Biochemist: The target is a RelE/StbE family addiction module toxin from the Terrabacteria group. What is its site like?

Structural biologist: It is mostly helical, with some strand and loop residues. Nothing here has been assayed: the structures and all effects on binding are a model's predictions.

Biochemist: The target sequence is: MKVVWNNRFKRAFKKLIKKNHELQNKITTVLILLSEDPFTPSLKSHKLTGNLSELWSCSVSYDCRIIFTFSQDKNSEESLIILVDIGSHDEVY

The starting antibody Fv, numbered sequentially along each chain, is: VH: QVQLQQSGAELARPGASVKLSCKASGYTFTDYAISWVKQRTGQGLEWIGENALTMDLIYHNEKFRGKATLTADKSSSTAYVQLSSLTSEDSAVYFCARGVFPGYLDYWGQGTLVTVSA VL: DVLMTQTPLSLPVSLGDQASISCRSSQSLQLAPGINMLEWYLQKPGQSPKLLIYKGSKRASGVPDRFSGSGSGTDFTLKISRVEAEDLGVYYCFQTLHQPRTFGGGTKLEIK

A model of the two together, with the target as the first chain:
Amino acid sequence: MKVVWNNRFKRAFKKLIKKNHELQNKITTVLILLSEDPFTPSLKSHKLTGNLSELWSCSVSYDCRIIFTFSQDKNSEESLIILVDIGSHDEVY
Amino acid sequence: QVQLQQSGAELARPGASVKLSCKASGYTFTDYAISWVKQRTGQGLEWIGENALTMDLIYHNEKFRGKATLTADKSSSTAYVQLSSLTSEDSAVYFCARGVFPGYLDYWGQGTLVTVSA
Amino acid sequence: DVLMTQTPLSLPVSLGDQASISCRSSQSLQLAPGINMLEWYLQKPGQSPKLLIYKGSKRASGVPDRFSGSGSGTDFTLKISRVEAEDLGVYYCFQTLHQPRTFGGGTKLEIK
Repeated sequence: MKVVWNNRFKRAFKKLIKKNHELQNKITTVLILLSEDPFTPSLKSHKLTGNLSELWSCSVSYDCRIIFTFSQDKNSEESLIILVDIGSHDEVY
Repeated sequence: QVQLQQSGAELARPGASVKLSCKASGYTFTDYAISWVKQRTGQGLEWIGENALTMDLIYHNEKFRGKATLTADKSSSTAYVQLSSLTSEDSAVYFCARGVFPGYLDYWGQGTLVTVSA
Repeated sequence: DVLMTQTPLSLPVSLGDQASISCRSSQSLQLAPGINMLEWYLQKPGQSPKLLIYKGSKRASGVPDRFSGSGSGTDFTLKISRVEAEDLGVYYCFQTLHQPRTFGGGTKLEIK
């Protein structure tokens, strides 16, 4: 699946990795797994309560999550993952 | 028709700096990364680092931190590496390569020879 | 840094032979079951490197099916079923799981 970065995700990501260089590697690993299979068990992907525009959450670490949604490329019909936000539980909910 | 066109050979003195360019065409520049790779004459390949343009992030090989500074100009689809405080150890061919996240390098530039001599 | 050890350093062959090149890493390159962050590149004399194999076993676009990658974890193999003249050059393995990303030392495929 193709992974697409929205601007909110980019800003949140940059802020997080400035604070924690080790987290950068963990996030990179999760993004690779998302592109291969978003339902890989270690990701613990689940749909968010209240169905906020078909949003999903996956785990990066104990207190770090990625919020994403599924979409489809209009031209190629390729499945897309849109990265929406990243951070702690309190920051992304 | 992905192409990475690198700048011409550089001849520099020790202690100087040089800035190498890599102009991309045939694809959306910001959807991919640009890695830089060093090869000394008759030697193997060393990964210098990567400008992950989609993330606006630089991945550094710590061996080259302070030596190599990676930048890009999105409006001209051009990536740069600046090599500072040059020594004879910096004499090499420098390649740019397009990175598909998370890192495999599917298209390469032709390389730029840097020669550092007194 | 993850050390990537290639063997042999030089591999003399006759055209049409099968060739096998080994790459061993000092740490596992397995991201998840069936996913290994290892690549193979060929550098022909006077040219830039060219991607052959990614994720341990997937052939890049335009790469002939006589090239195959196998292995997982720390041990990887590139096989060429029938060596052609255009296959001569230096083969490098490359790992992208651990920072910094590191190349193997190279294996020169050359005519006997």

What does heavy-chain F101A do?

Structural biologist: It ranks worse than the start. Phe101, in CDR-H3, rests against target Leu31, and with alanine the antibody cannot be placed reliably. Removing the ring probably costs a hydrophobic anchor.

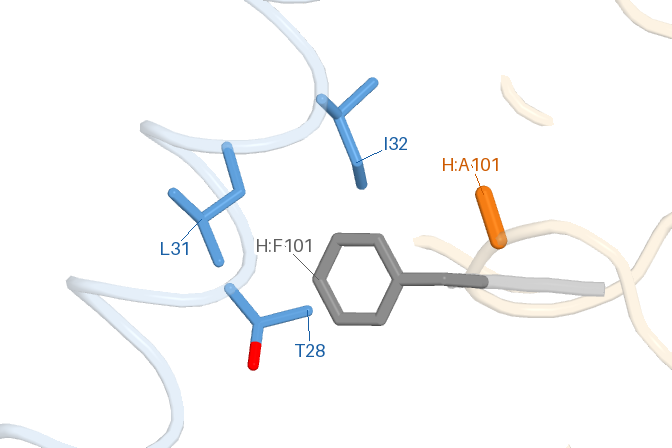
Heavy-chain F101A near target Thr28, Leu31 and Ile32, with the old side chain gray, the new one orange and target residues blue. Each close-up shows one of several predicted models, with close polar atoms joined by dashes; some don't hold up in repeat predictions, and the text doesn't count them.

Biochemist: And light-chain Q99L?

Structural biologist: This also ranks worse. Gln99, in CDR-L3, only grazes target Asn25, yet leucine leaves the binding geometry uncertain. A polar side chain may suit that polar neighbor better.

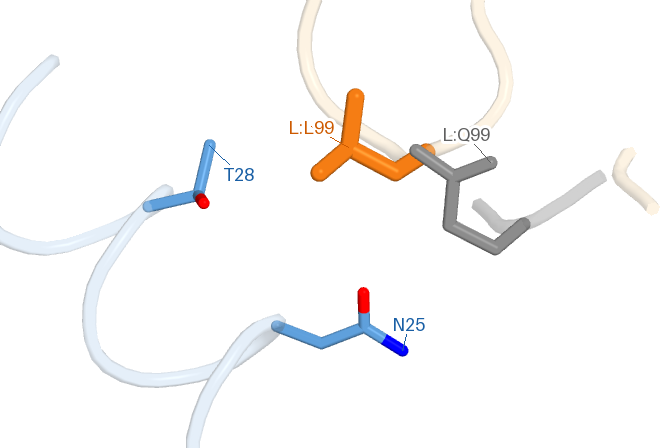
Light-chain Q99L with target Asn25 and Thr28.

Biochemist: What about heavy-chain F101R?

Structural biologist: Again the design ranks worse than the start. No dependable complex emerges, plausibly because a charged side chain fits poorly where the ring meets target Leu31.

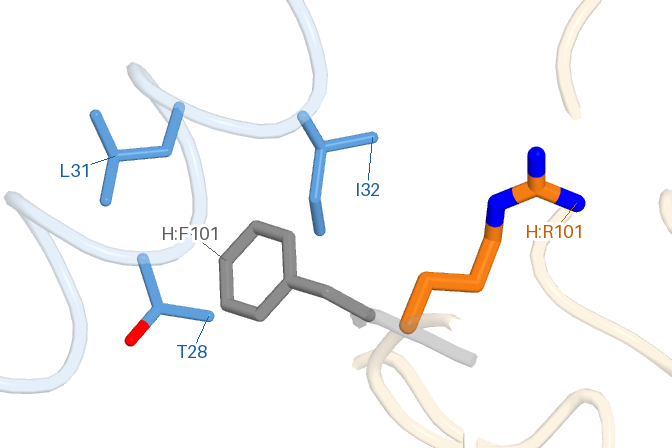
Heavy-chain F101R overlaid on the earlier pose, with target Thr28, Leu31 and Ile32.

Biochemist: How does heavy-chain M55K fare?

Structural biologist: It ranks worse, so the start stands. Met55, in CDR-H2, lies against target Trp5 and Phe13, while the lysine design has no trustworthy pose. Burying a charge against those aromatic rings is probably costly.

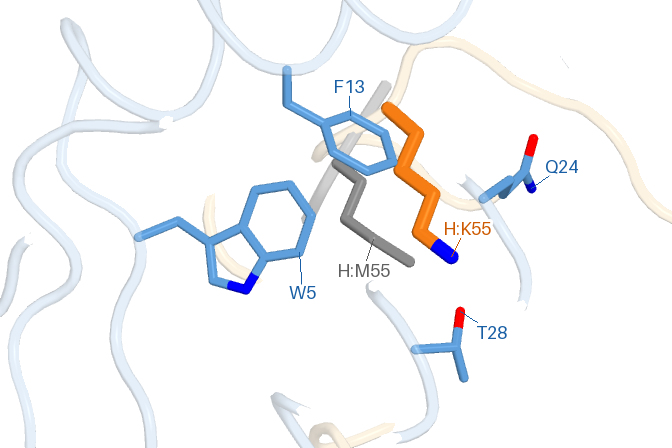
Heavy-chain M55K with target Trp5, Phe13, Gln24 and Thr28.

Biochemist: And light-chain P33N?

Structural biologist: That ranks better and becomes the best design so far. Pro33, in CDR-L1, has no consistent target contact, whereas asparagine packs against target Leu33. Elsewhere, heavy-chain Thr54 gains a backbone hydrogen bond with target Lys10. Releasing proline's constraint may let the light-chain loop settle closer.

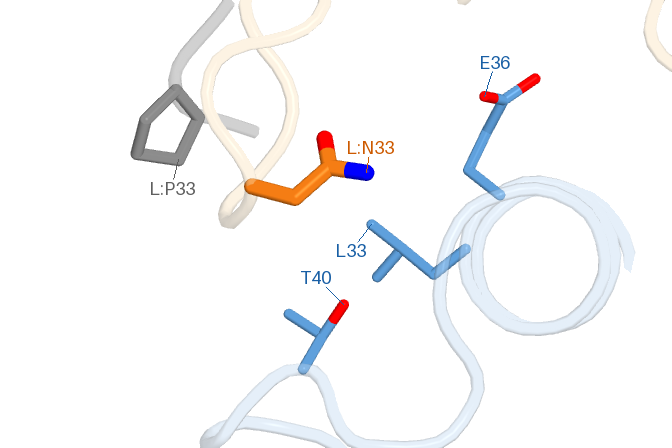
Light-chain P33N with target Leu33, Glu36 and Thr40.

Biochemist: What does heavy-chain I58V do on that background?

Structural biologist: The ranking is essentially unchanged, and Ile58 stays. Either side chain merely brushes target Gln24, so the extra methyl group seems to matter little.

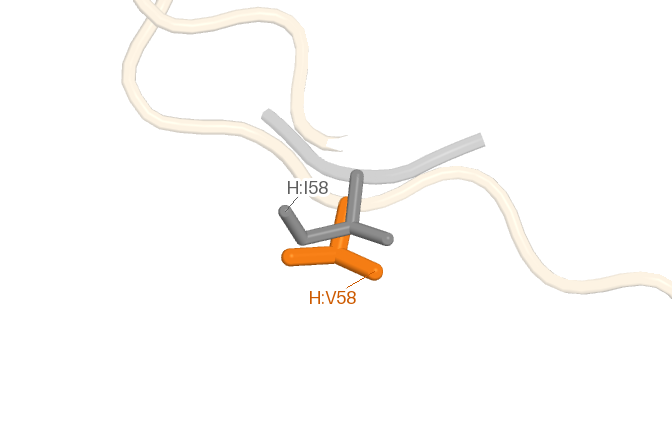
Heavy-chain I58V, with no target residue near enough to draw.

Biochemist: And heavy-chain F101Y?

Structural biologist: It ranks far worse. In the best design so far, Phe101 contacts target Leu31, Ile32 and Ser35; tyrosine yields no reliable placement. Only a hydroxyl is added, which suggests a snug spot with little tolerance for extra length or polarity.

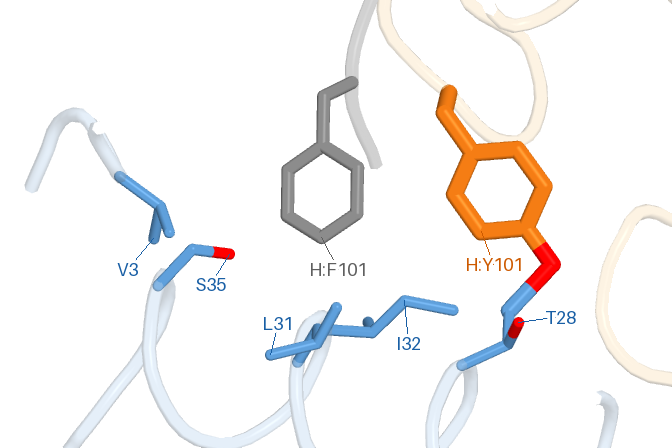
Heavy-chain F101Y with target Val3, Thr28, Leu31, Ile32 and Ser35.

Biochemist: What about heavy-chain L57Y?

Structural biologist: This replacement ranks better and is kept. Tyrosine preserves leucine's packing on target Phe13 and Ile17 and also reaches Gln24, hydrogen-bonding to it. A ring with a polar tip seems suited to this boundary between hydrophobic and polar surface. Nearby, heavy-chain Asp56 switches its salt bridge from target Lys14 to Lys10 and gains a backbone hydrogen bond with Lys14, while heavy-chain Thr54 loses its bond to Lys10.

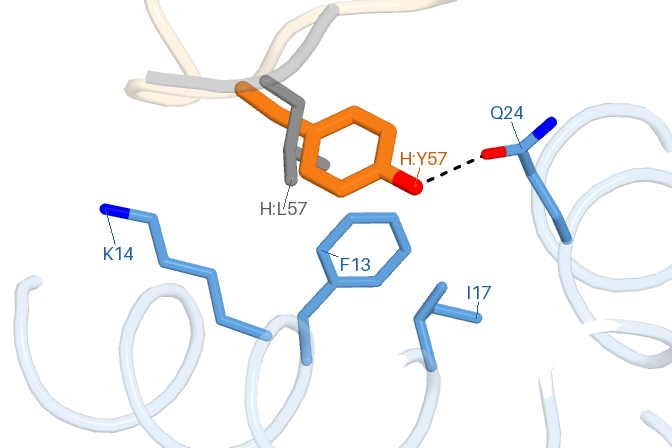
Heavy-chain L57Y with target Phe13, Lys14, Ile17 and Gln24.

Biochemist: How does heavy-chain T54K/D56N compare?

Structural biologist: The pair ranks worse. Thr54 only skims target Trp5 and Lys10; lysine gains a backbone hydrogen bond with Lys10 but brings positive charge near target Lys2. Asn56 keeps the backbone bond with target Lys14 but loses the packing and salt bridge with Lys10. Heavy-chain Tyr57 also stops packing on target Gln24, and heavy-chain Tyr59 loses a hydrogen bond to target Thr28. Charge mismatch is a plausible cause, though neither replacement is isolated.

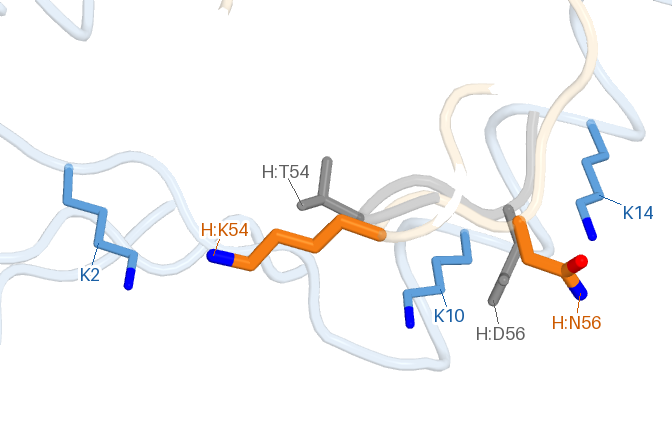
Heavy-chain T54K/D56N with target Lys2, Lys10 and Lys14.

Biochemist: And heavy-chain Y57M?

Structural biologist: It ranks worse, so tyrosine remains. Methionine covers target Phe13, Lys14 and Ile17 but gives up the packing and hydrogen bond at Gln24. Leucine lacks those too, which suggests that reaching Gln24 is tyrosine's advantage.

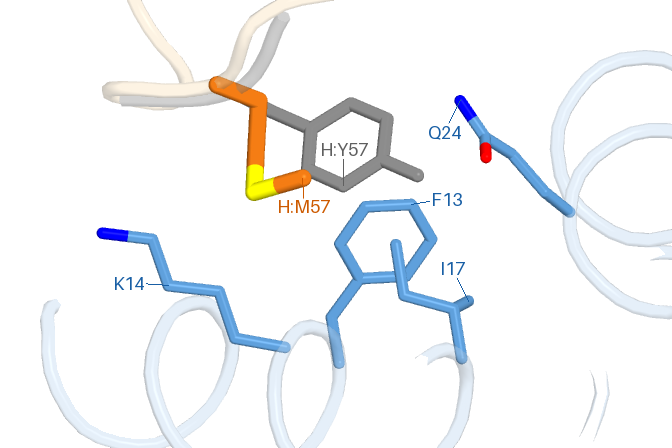
Heavy-chain Y57M with target Phe13, Lys14, Ile17 and Gln24.

Biochemist: What happens with heavy-chain M55L?

Structural biologist: The design ranks better, and Leu55 is carried forward. Leucine retains target Trp5 and Phe13 and adds Phe9, so its branched shape may fit this aromatic cluster more closely. Heavy-chain Thr54 gains packing on target Trp5 and a backbone hydrogen bond with Lys10, and heavy-chain Phe101 reaches target Val3. The gain comes despite heavy-chain Asp56 losing its salt bridge and backbone bond.

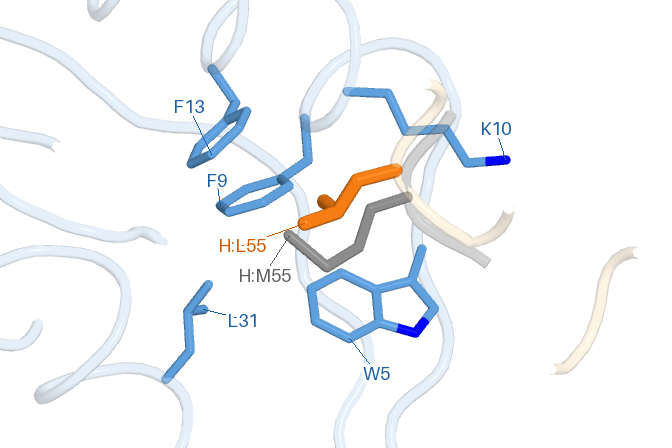
Heavy-chain M55L with target Trp5, Phe9, Lys10, Phe13 and Leu31.

Biochemist: And heavy-chain A52F/T54P?

Structural biologist: Together they rank better, and both are kept. Ala52 makes no lasting contact, but phenylalanine leans on target Trp5. Pro54 keeps threonine's contact with Trp5 while losing the backbone bond with target Lys10. Heavy-chain Leu55 now packs on Lys10, heavy-chain Asp56 regains its salt bridge there, and heavy-chain Tyr59 packs on target Thr28. Fuller burial of Trp5 may explain the gain, but the credit belongs to the pair.

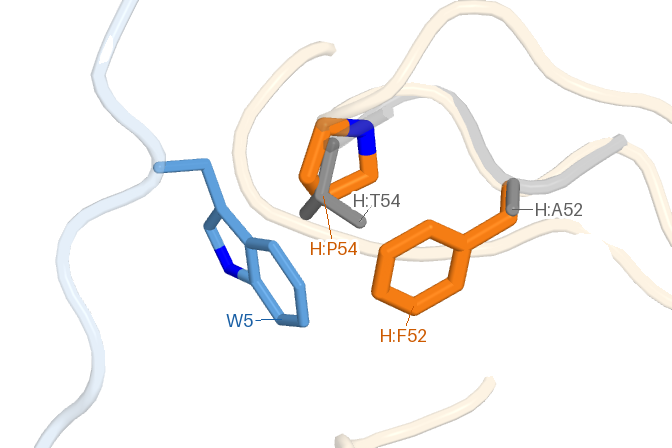
Heavy-chain A52F/T54P with target Trp5.

Biochemist: What about heavy-chain L55K?

Structural biologist: That ranks far worse. Leu55 nestles among target Trp5, Phe9, Lys10 and Phe13, and lysine gives no credible complex. As with M55K, the likely problem is charge in a largely hydrophobic spot.

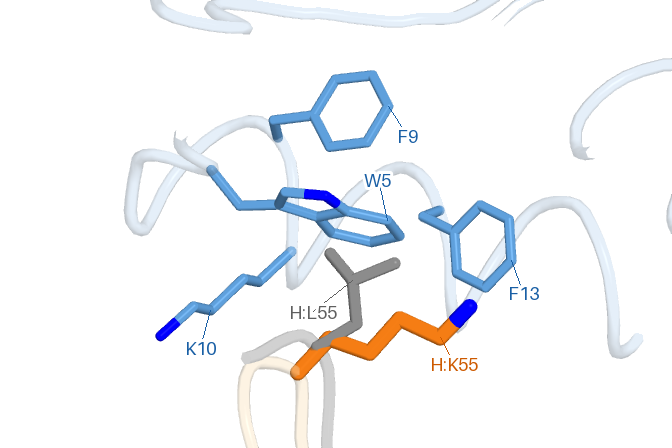
Heavy-chain L55K with target Trp5, Phe9, Lys10 and Phe13.

Biochemist: And light-chain N33Y?

Structural biologist: It too ranks far worse. Asparagine contacts target Leu33; tyrosine adds Thr29 and Ser42, but the antibody shifts. On the heavy chain, Pro54 loses its packing on target Trp5, Leu55 loses target Phe9, and Asp56 loses its salt bridge. New backbone hydrogen bonds and a salt bridge from heavy-chain Asp31 to target Lys2 apparently do not compensate. The bulky ring may lever CDR-H2 out of position.

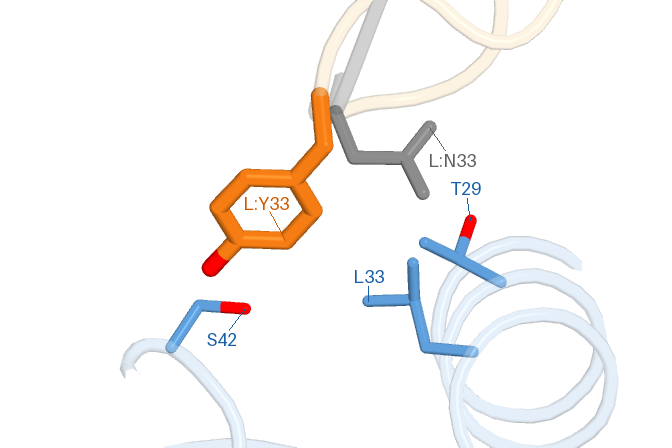
Light-chain N33Y with target Thr29, Leu33 and Ser42, the old binder overlaid on the new pose.

Biochemist: How does heavy-chain I58D/P102L do?

Structural biologist: Against the best design so far, it ranks worse. Neither residue at 58 steadily touches the target, and leucine at 102 sits on target Ile32 as proline does. Heavy-chain Tyr59 loses its packing on target Thr28, yet backbone hydrogen bonds appear and heavy-chain Lys74 no longer lies near the like-charged target Lys10. These mixed changes do not clearly explain the result.

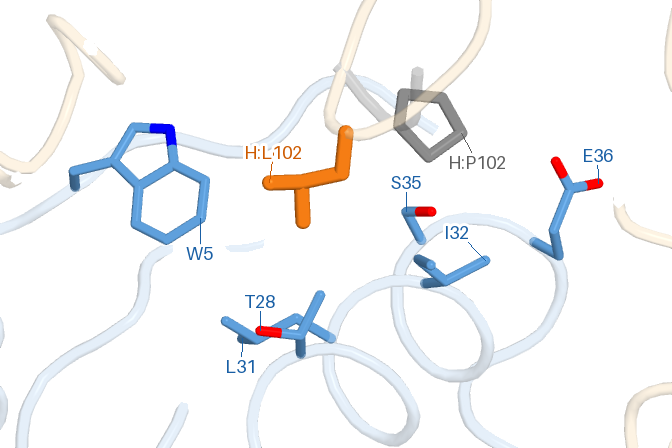
Heavy-chain P102L with target Trp5, Thr28, Leu31, Ile32, Ser35 and Glu36.

Biochemist: And heavy-chain F101I/light-chain N33S?

Structural biologist: The combination ranks far worse and is dropped. Phe101 spans target Val3, Trp5, Leu31, Ile32 and Ser35, whereas isoleucine just grazes Val3 and Ser35. Serine only brushes target Leu33 and Thr40, and light-chain Ala32 loses its packing on Leu33, although heavy-chain Asp56 gains a salt bridge with target Lys14. Both smaller side chains lose contact, so either or both could be responsible.

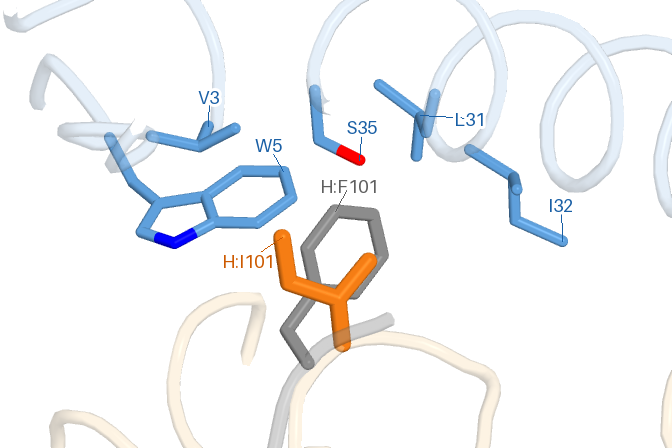
Heavy-chain F101I with target Val3, Trp5, Leu31, Ile32 and Ser35.

Biochemist: Which design is best overall?

Structural biologist: The one carrying heavy-chain A52F/T54P/M55L/L57Y and light-chain P33N. It ranks far better than the start, and its interface is predicted with confidence.

Its sequence is: VH: QVQLQQSGAELARPGASVKLSCKASGYTFTDYAISWVKQRTGQGLEWIGENFLPLDYIYHNEKFRGKATLTADKSSSTAYVQLSSLTSEDSAVYFCARGVFPGYLDYWGQGTLVTVSA VL: DVLMTQTPLSLPVSLGDQASISCRSSQSLQLANGINMLEWYLQKPGQSPKLLIYKGSKRASGVPDRFSGSGSGTDFTLKISRVEAEDLGVYYCFQTLHQPRTFGGGTKLEIK

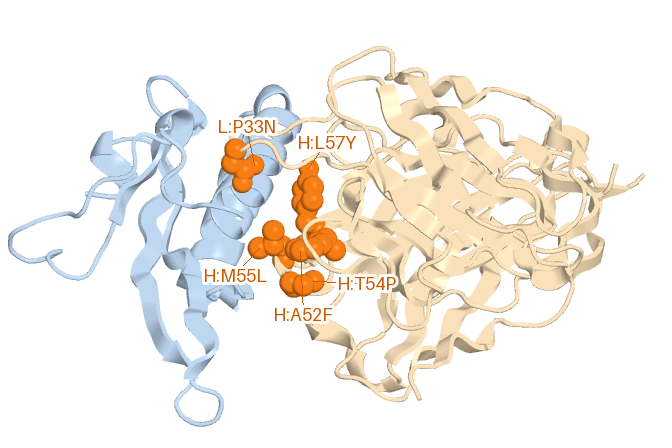
The final complex, with the target pale blue, the binder pale orange and side chains that differ from the start as orange spheres.

Biochemist: So what does this target want from a binder?

Structural biologist: The predictions favor closely fitted hydrophobic side chains bordered by polar ones. On the heavy chain, that means phenylalanine at 101 against target Leu31 and Ile32, leucine at 55 in the aromatic cluster, and the Phe52 and Pro54 pair over target Trp5. Heavy-chain 57 does best as tyrosine, which both packs and hydrogen-bonds to target Gln24. On the light chain, asparagine is favored at 33, beside target Leu33. The modelled interface also pairs heavy-chain Asp56 with target Lys10, heavy-chain Tyr59 with target Thr28, and light-chain Lys55 with target Glu36.

The predictions argue against positive charge at heavy-chain 55 or 101, even an added hydroxyl at 101, a more positive CDR-H2 beside the target's lysines, and a bulky ring at light-chain 33.